# Changing a nanobody against a Mycoplasmatales mRNA interferase

The target is an mRNA interferase from unclassified Mycoplasmatales, or possibly one domain of it.

Target sequence: MTEKLIRRGEVFWVDLPDSKGRELKEIHPCLVISNDRQNLFSPLITVMPITSLKAGDKIFPFQIFIQLKKESVILVDQIQTIDREKFLDRIAKVSEEIMEKVEKSLHITLSLKN

Starting nanobody (the binder), numbered sequentially along the chain: QVKLEESGGGLVQAGGSLRLSCAASGRTFGNDNAGWFRQTPGKERELVAAILGITGSTHYADSVKGRFTISRDNAKSTVYLQMNSLKPEDTAVYYCAADSEEEDVVYWGPGTQVTVSS

Predicted structure:
């Protein structure tokens, strides 16, 4: 049913686990950020959730705007590691421009060198 | 250079067992991630089982958990897939793959056919 190959830069519906502290519990769109060698063999895939923008919402500097079916933002500060078996349908693939913004924001968020 | 070659495929009745082997030439599997994938016509390859790097941790697709076991023998540079309680839906071409962290490349074998008849 659901495609089993998961690639960096793709957006999937993911069955997110219940958690404390404002993580979403339910099927939710997520951007894959782990590298494709890990994505190939690992039971665990690293993602960033995507949430829709509501009227009046502000986009914080570390959030990245993306146009899906609805106006949405990538939550770079909510990195999660999810079992590959929780991945459902592929929704989209983000542009290289968006992935560059994600990478820059991740460097800042994690204090990575160049 | 790493070259992978699968063996052990064939025709088997439902409920039966097969053991697949994946032999590597050029280096051992010791530090590499390795796995078995399968593919049916018209679909992408799917992960069946993986054995990870130095730790030796294993992971299985839900559809094969409890029936399949991945293992490795670094002395023989070989990764195995023991397939028990086979079902017709396990029919596929099975591919071995290895990820060389040192070389930043994934190696694939040519595949071996497994056919499970009812």
């Amino acid at each position: 049913m659901t495609e089993k190959l998961i690639r960096r830069g793709e957006v999937f519906w993911v069955d997110l686990p219940d958690s404390k502290g404002r993580e979403l519990k339910e099927i939710h769109p997520c951007l894959v950020i782990s590298n494709d060698r890990q994505n190939l063999f690992s039971p665990l895939i690293t993602v960033m959730p995507i949430t829709s923008l509501k009227a009046g919402d502000k986009i914080f500097p570390f959030q990245i705007f993306i146009q899906l079916k609805k106006e949405s933002v990538i939550l770079v500060d909510q990195i999660q590691t999810i079992d590959r078996e929780k991945f459902l349908d592929r929704i989209a693939k983000v542009s290289e421009e968006i992935m560059e913004k994600v990478e820059k924001s991740l460097h800042i968020t994690l204090s990575l060198k160049n | 250079q790493v070259k992978l070659e699968e063996s052990g495929g064939g025709l088997v009745q439902a409920g039966g067992s097969l053991r697949l082997s994946c032999a590597a030439s050029g280096r051992t599997f010791g530090n590499d991630n390795a796995g078995w994938f399968r593919q049916t016509p018209g679909k992408e390859r799917e992960l069946v089982a993986a054995i990870l790097g130095i730790t030796g941790s294993t992971h299985y697709a839900d559809s094969v958990k409890g029936r399949f076991t991945i293992s490795r023998d670094n002395a023989k540079s070989t990764v195995y897939l023991q397939m028990n309680s086979l079902k017709p839906e396990d029919t596929a071409v099975y591919y071995c793959a290895a990820d060389s962290e040192e070389e930043d490349v994934v190696y694939w074998g040519p595949g071996t056919q497994v056919t499970v008849s009812s």

All structures and binding effects described here are computed predictions, and none has been measured.

1. Before I put E101P, in the binder's CDR3, on the order sheet, is it predicted to hurt binding? No, it is essentially neutral. The glutamate makes no steady contact with the target, and proline only grazes target R37. Trading a charge for a rigid ring seems to matter little here, and the starting design remains the running best.

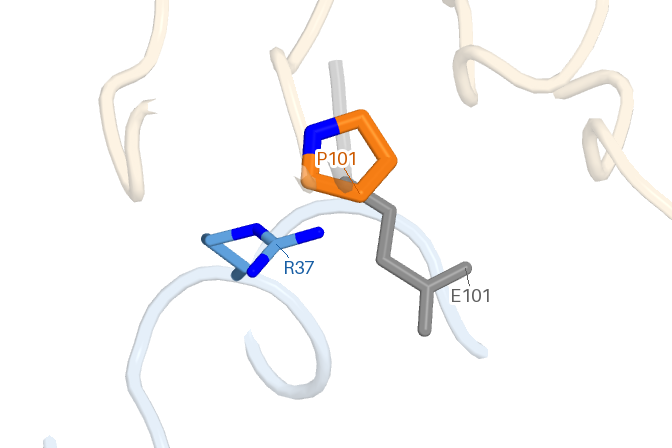
E101P beside target R37, with the old side chain gray, the new one orange and target residues blue, as in all the close-ups. Here and below, any dashes link polar atoms that lie close in one sampled model; the discussion ignores those that don't recur across predictions.

2. Is the N33Q mutant, changed in CDR1, a weaker or stronger predicted partner? Apparently neither. Asparagine rests against target F41, and so does glutamine. The extra methylene preserves the amide chemistry and finds no new partner, so the change is not kept.

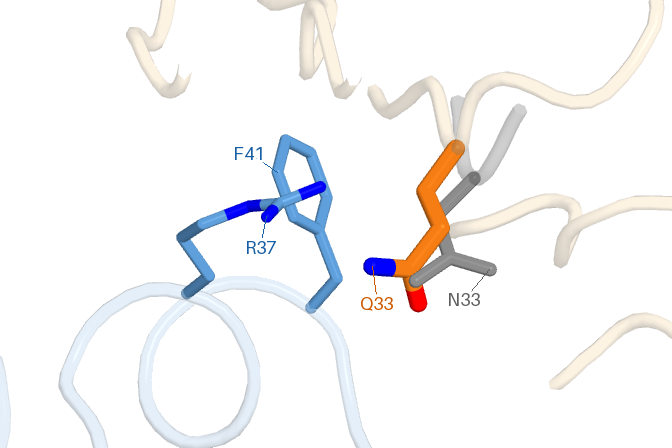
N33Q with target R37 and F41.

3. How does A34V, also in CDR1, affect the computed favourability of binding? It is about the same. Alanine and valine both lie at the fringe of target F41. The added hydrophobic bulk is tolerated but brings no closer packing, and A34 stays.

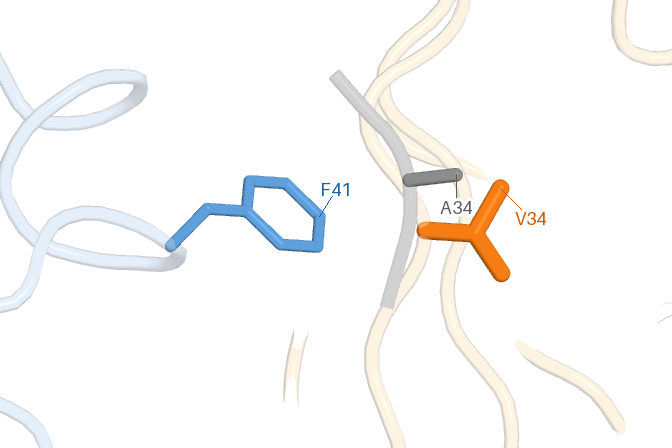
A34V near target F41.

4. Should I expect L52Q, in CDR2, to hurt binding? No, it is predicted to help. Leucine packs against target F41, whereas glutamine hydrogen-bonds to that residue's backbone, something a hydrocarbon side chain cannot do. The binder's framework also engages target E3: L47 forms a backbone-to-backbone hydrogen bond, A61 packs against it and S63 adds a hydrogen bond involving backbone. Binder D62 stops pressing on target E85, a like charge. Both the new polar contact and these shifts may contribute. This mutant becomes the running best.

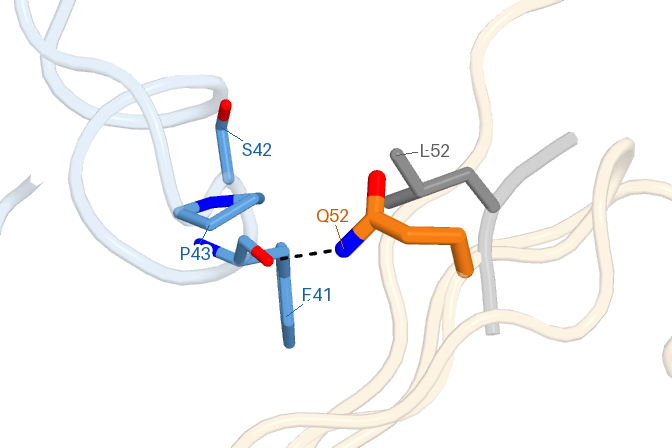
L52Q with target F41, S42 and P43.

5. Does A34F make the nanobody a weaker or stronger partner in the model? Weaker, it appears. Phenylalanine gets no more than alanine's glancing contact with target F41, and binder V106 loses its packing on target R37. Since valine is tolerated here, the likely problem is a ring large enough to disturb its neighbours. The change is dropped.

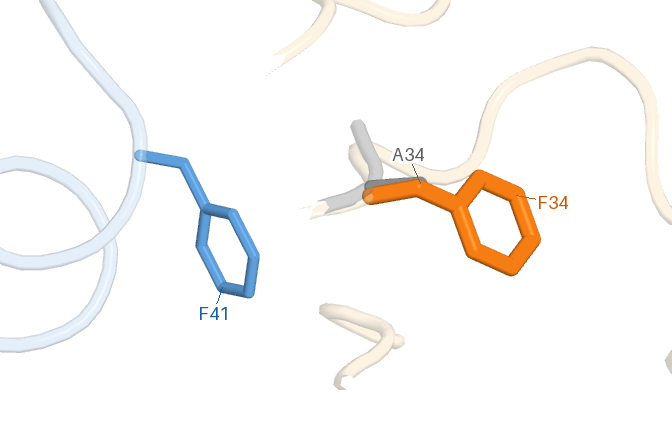
A34F near target F41.

6. What does E101Y do to the predicted favourability of binding? It leaves it largely unaffected. In the running best, E101 brushes target R37, and tyrosine does the same. An aromatic ring can stack against arginine, but this one makes no such close contact, and it is not carried forward.

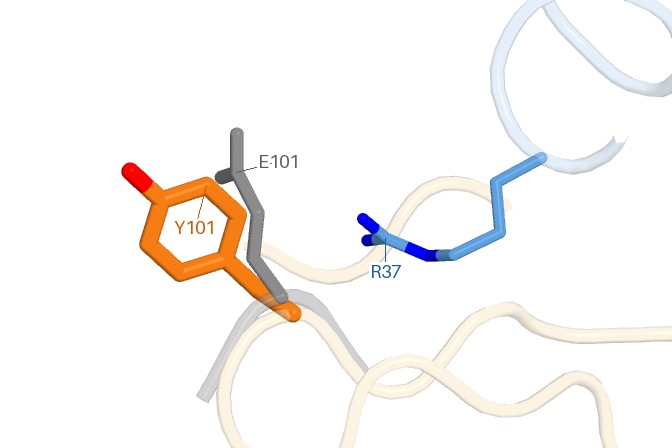
E101Y near target R37.

7. If I order E101P, now on top of L52Q, is binding predicted to suffer? No, it actually improves. Proline gives up the glutamate's faint contact with target R37, and the gains appear elsewhere: binder L47 packs on target E3, while binder D62 packs on target T2 and makes a hydrogen bond with it involving backbone. Proline may restrain CDR3 in a way that suits this pose, but its own contacts do not explain the result. The same change was neutral in the starting design, so background appears to matter. This is the new running best.

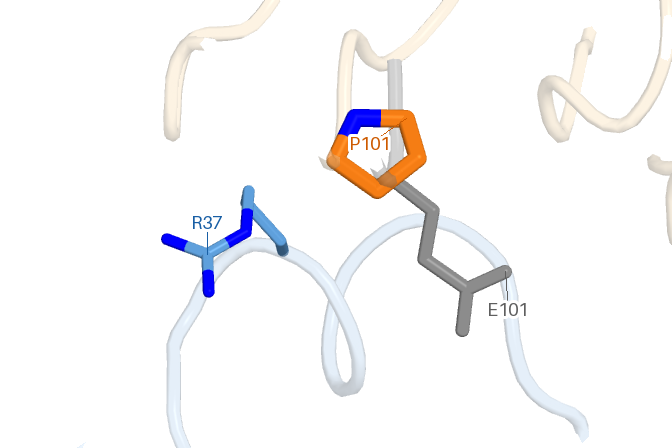
E101P shown with target R37.

8. Is the Q52N mutant expected to be a weaker or stronger partner? Weaker, it appears. Glutamine hydrogen-bonds to the backbone of target F41, while asparagine holds no steady contact at all. The packing of binder L47 on target E3 and of binder D62 on target T2 also disappears. The amide is the same but sits one methylene closer to the main chain, which suggests that reach matters. Q52 stays.

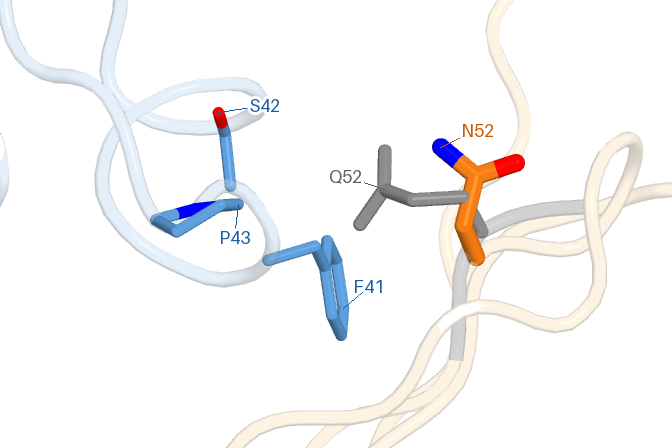
Q52N with target F41, S42 and P43.

9. How is the modelled favourability of binding affected by G35D, in CDR1? It falls sharply. Glycine lies just within reach of target F41. With aspartate, the model cannot place the nanobody reliably, so there are no new contacts to read. A plausible cause is that a charged side chain is forced into a tight, hydrophobic spot, where shedding water is costly. G35 is retained.

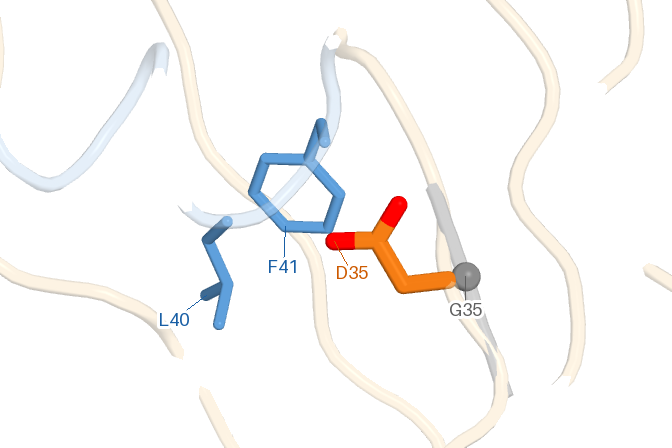
G35D, laid onto the earlier design's pose, with target L40 and F41.

10. Before N33G goes on the order sheet, does the model say it hurts binding? No, it helps. Asparagine packs on target F41, which glycine only skims. Binder Q52 now packs on target S42 and P43 and loses its hydrogen bond to the F41 backbone. Binder F37 also loses its packing on target F41, and binder D62 its packing on target T2. Given that glutamine at 33 was neutral, removing the side chain may be what lets CDR2 settle differently. This mutant becomes the running best.

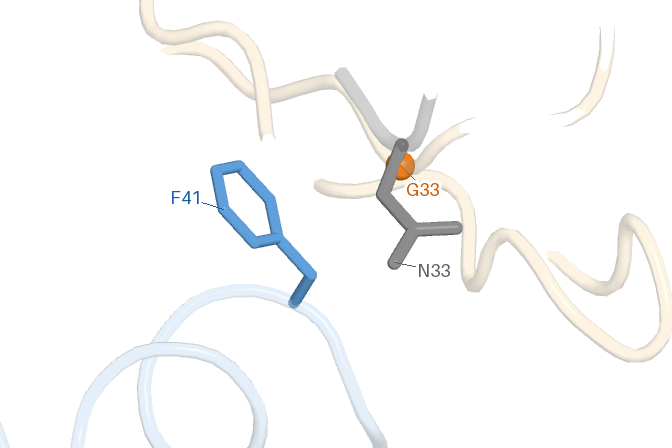
N33G beside target F41.

11. Is D32N+A34G+V105A, spanning CDR1 and CDR3, a weaker or stronger predicted partner? Apparently neither. Position 32 has no steady target contact with either side chain. Position 34 still grazes target F41, and 105 still grazes target R37. Binder H59 gains packing on F41 and binder D62 regains it on target T2, yet these contacts bring no net advantage. None of the changes is kept at this point.

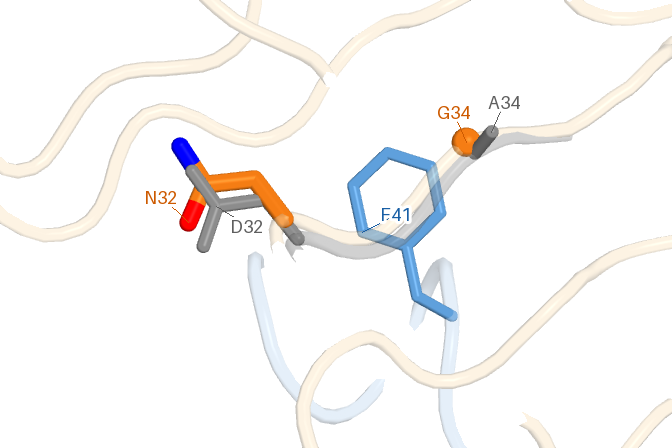
A34G and D32N with target F41.

12. How does the computed favourability of binding respond to I51V+Q52N+V106Q, in CDR2 and CDR3? It drops steeply. No dependable complex is modelled. In the running best, I51 only brushes target F41, but Q52 hydrogen-bonds to target S42 and packs on S42 and P43, and V106 packs on target R37, L40 and F41. Q52N was already harmful alone, and a polar amide at 106 probably suits that largely hydrophobic patch poorly. The blame cannot be divided, and the whole set is discarded.

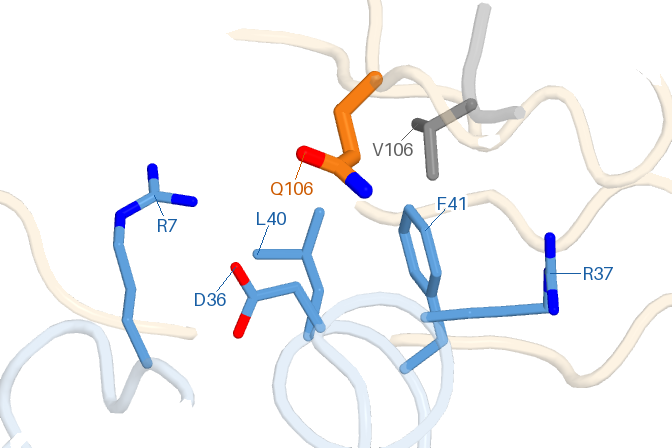
V106Q with target R7, D36, R37, L40 and F41.

13. Would ordering S57G+A98S+P101L, again in CDR2 and CDR3, cost any predicted binding? Yes, binding suffers. Glycine at 57 loses serine's light touch on target P43. Positions 98 and 101 remain marginal to target F41 and R37 respectively, and binder F37 even recovers its packing on F41. These contacts hardly explain the loss. Adding a glycine and removing a proline could loosen the loops, but no change is isolated here. The running best stands.

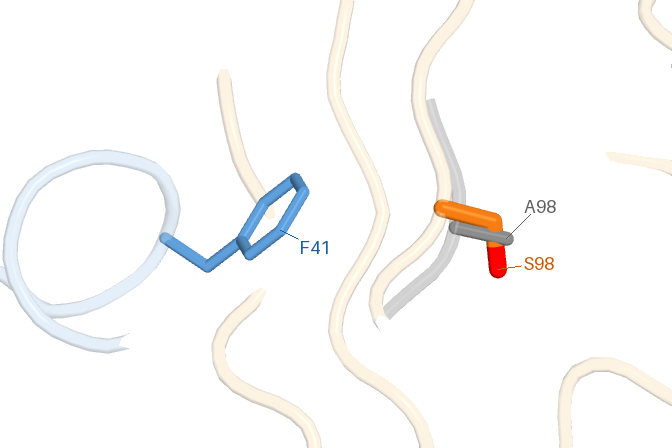
A98S near target F41.

14. Does Q52V+H59Q+D99Q, in the same two loops, give a weaker or stronger partner in the model? Much weaker, it appears. The mutant has no trustworthy docked arrangement. Before the changes, Q52 and H59 both pack on target S42 and P43, Q52 hydrogen-bonds to S42, and D99 packs on target R37 and F41 and forms a salt bridge with R37. Valine cannot offer a side-chain hydrogen bond, and glutamine has neither histidine's ring nor aspartate's charge. Any of these losses could matter, and none of the changes is adopted.

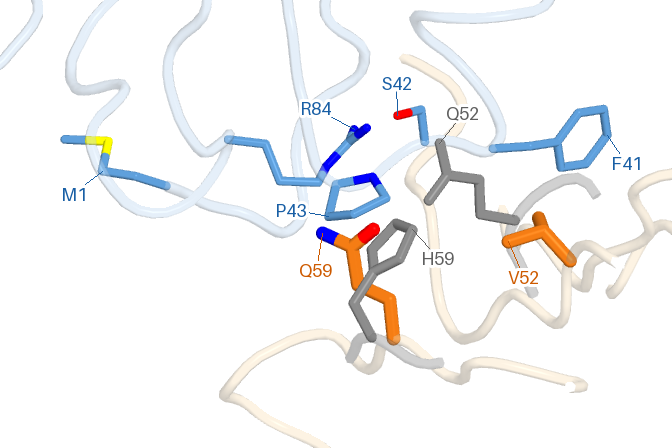
H59Q and Q52V with target M1, F41, S42, P43 and R84.

15. How is the predicted favourability of binding affected by A34G alone? It barely moves. Glycine, like alanine, sits at the edge of target F41, so the methyl group seems dispensable. Together with the valine and phenylalanine mutants, this suggests a position that accepts small residues but not a bulky ring. The running best is unchanged.

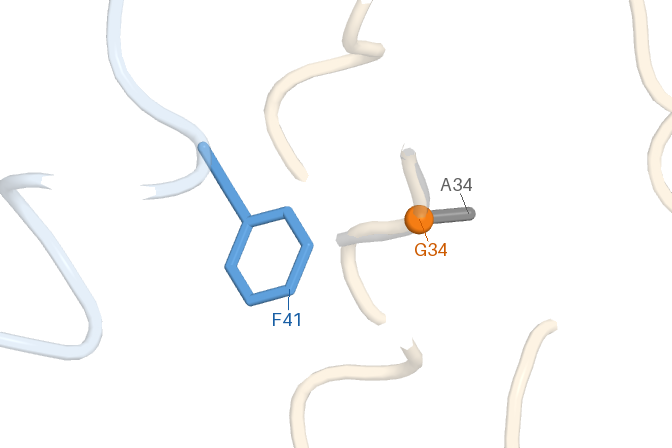
A34G near target F41.

16. If V105A goes on the order sheet by itself, should I expect binding to suffer? No, it is essentially neutral. Both side chains make only passing contact with target R37. Unlike its neighbour V106, binder V105 appears to supply little packing that could be lost. The running best keeps its valine.

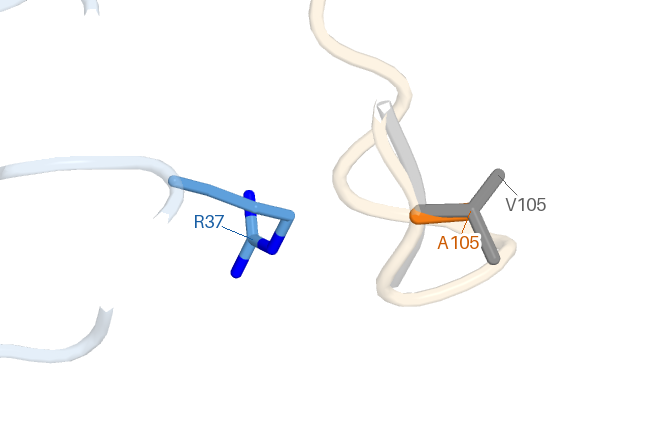
V105A near target R37.

17. Is the A50S mutant, changed in CDR2, a weaker or stronger modelled partner? Weaker, it appears. Alanine packs on target F41. Serine keeps that contact and adds a hydrogen bond to the F41 backbone, but binder H59 loses its packing on target S42. The bond may not repay the cost of burying a hydroxyl and shifting a neighbour, so an extra hydrogen bond is no guarantee of a gain. A50 stays.

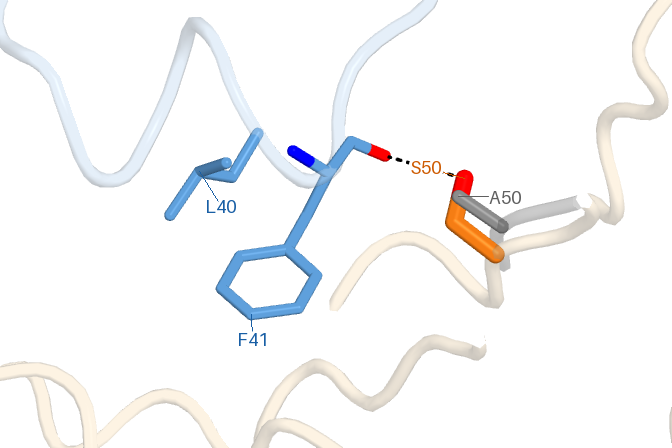
A50S with target L40 and F41.

18. What happens to the computed favourability of binding with D99P, in CDR3? It goes down. Proline still packs on target R37 and F41 but cannot keep aspartate's salt bridge to R37. Binder D104 loses its bridge to R37 too, and binder W108 comes away from target L40. Binder D32 takes up a bridge to R37, and binder F37 and H59 gain packing on F41, evidently without making up the difference. Both the lost charge and an altered loop shape could be responsible. D99 is retained.

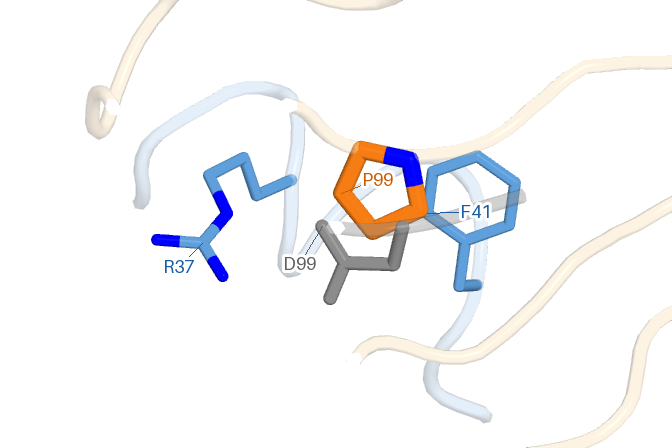
D99P with target R37 and F41.

19. Before I order A34G+I54S+V105A, with a change in each CDR, is it predicted to hurt binding? No, it helps. Positions 34 and 105 keep their slight contacts with target F41 and R37, and neither isoleucine nor serine at 54 steadily touches the target. Binder H59 gains packing on F41, but it did so in mutant 11 without benefit, so the contacts leave the gain unexplained. A34G and V105A were each neutral alone, which points to I54S or to the combination, though I54S is never tested by itself. All three are carried into the new running best.

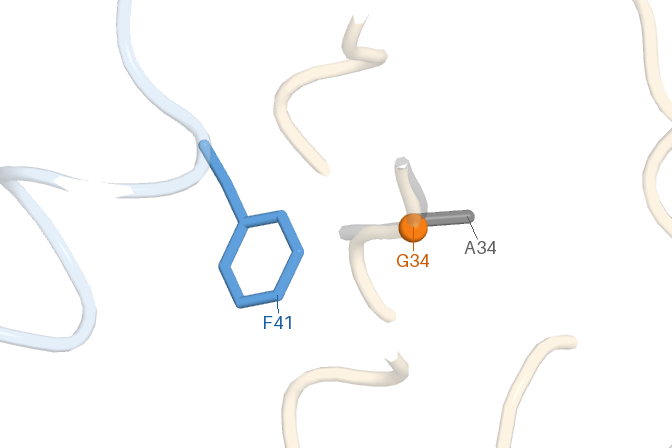
A34G shown with target F41.

The best design overall is mutant 19, which carries N33G+A34G+L52Q+I54S+E101P+V105A. It is predicted to bind far better than the starting nanobody, and its interface is modelled with confidence.

Final sequence: QVKLEESGGGLVQAGGSLRLSCAASGRTFGNDGGGWFRQTPGKERELVAAIQGSTGSTHYADSVKGRFTISRDNAKSTVYLQMNSLKPEDTAVYYCAADSPEEDAVYWGPGTQVTVSS

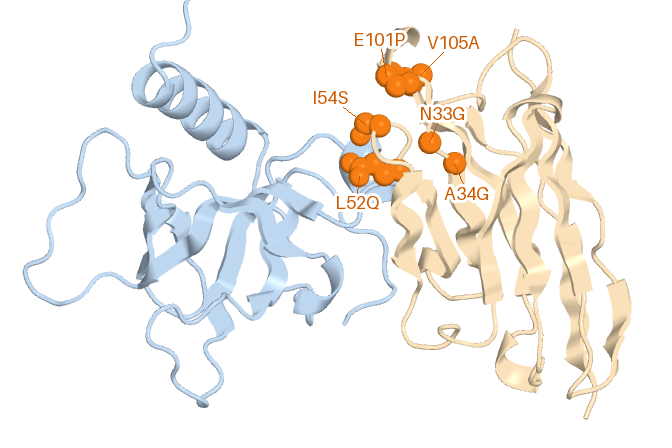
The whole final complex, with the target pale blue, the binder pale orange and the side chains that differ from the start as orange spheres.

What does this target want from a binder? The predictions favor a snug, mostly nonpolar surface around its helical L40 and F41. Binder A50, A97 and V106 pack on F41, while V106 and framework F37 and W108 cover L40. Close by, glycine is favored at binder positions 33 and 35, and a small residue is acceptable at 34. For target R37, the models favor acidic partners, supplied by binder D99 and D104.

At the target's S42 and P43 loop, the preferred residue at binder 52 is glutamine, which is polar and long enough to reach, with the ring of binder H59 packing alongside. The framework extends the modelled interface: binder L47, A61 and S63 hold target E3, binder E44 pairs with target R90, and binder K65 pairs with target E85, although none of these binder positions is varied. Proline at 101 is favored once Q52 is present.

The predictions argue against a bulky ring at binder 34, aspartate at 35, serine at 50, a shortened amide at 52 and proline in place of the acid at 99. Replacing H59 or V106 with glutamine also looks risky, though each is tried only alongside other changes.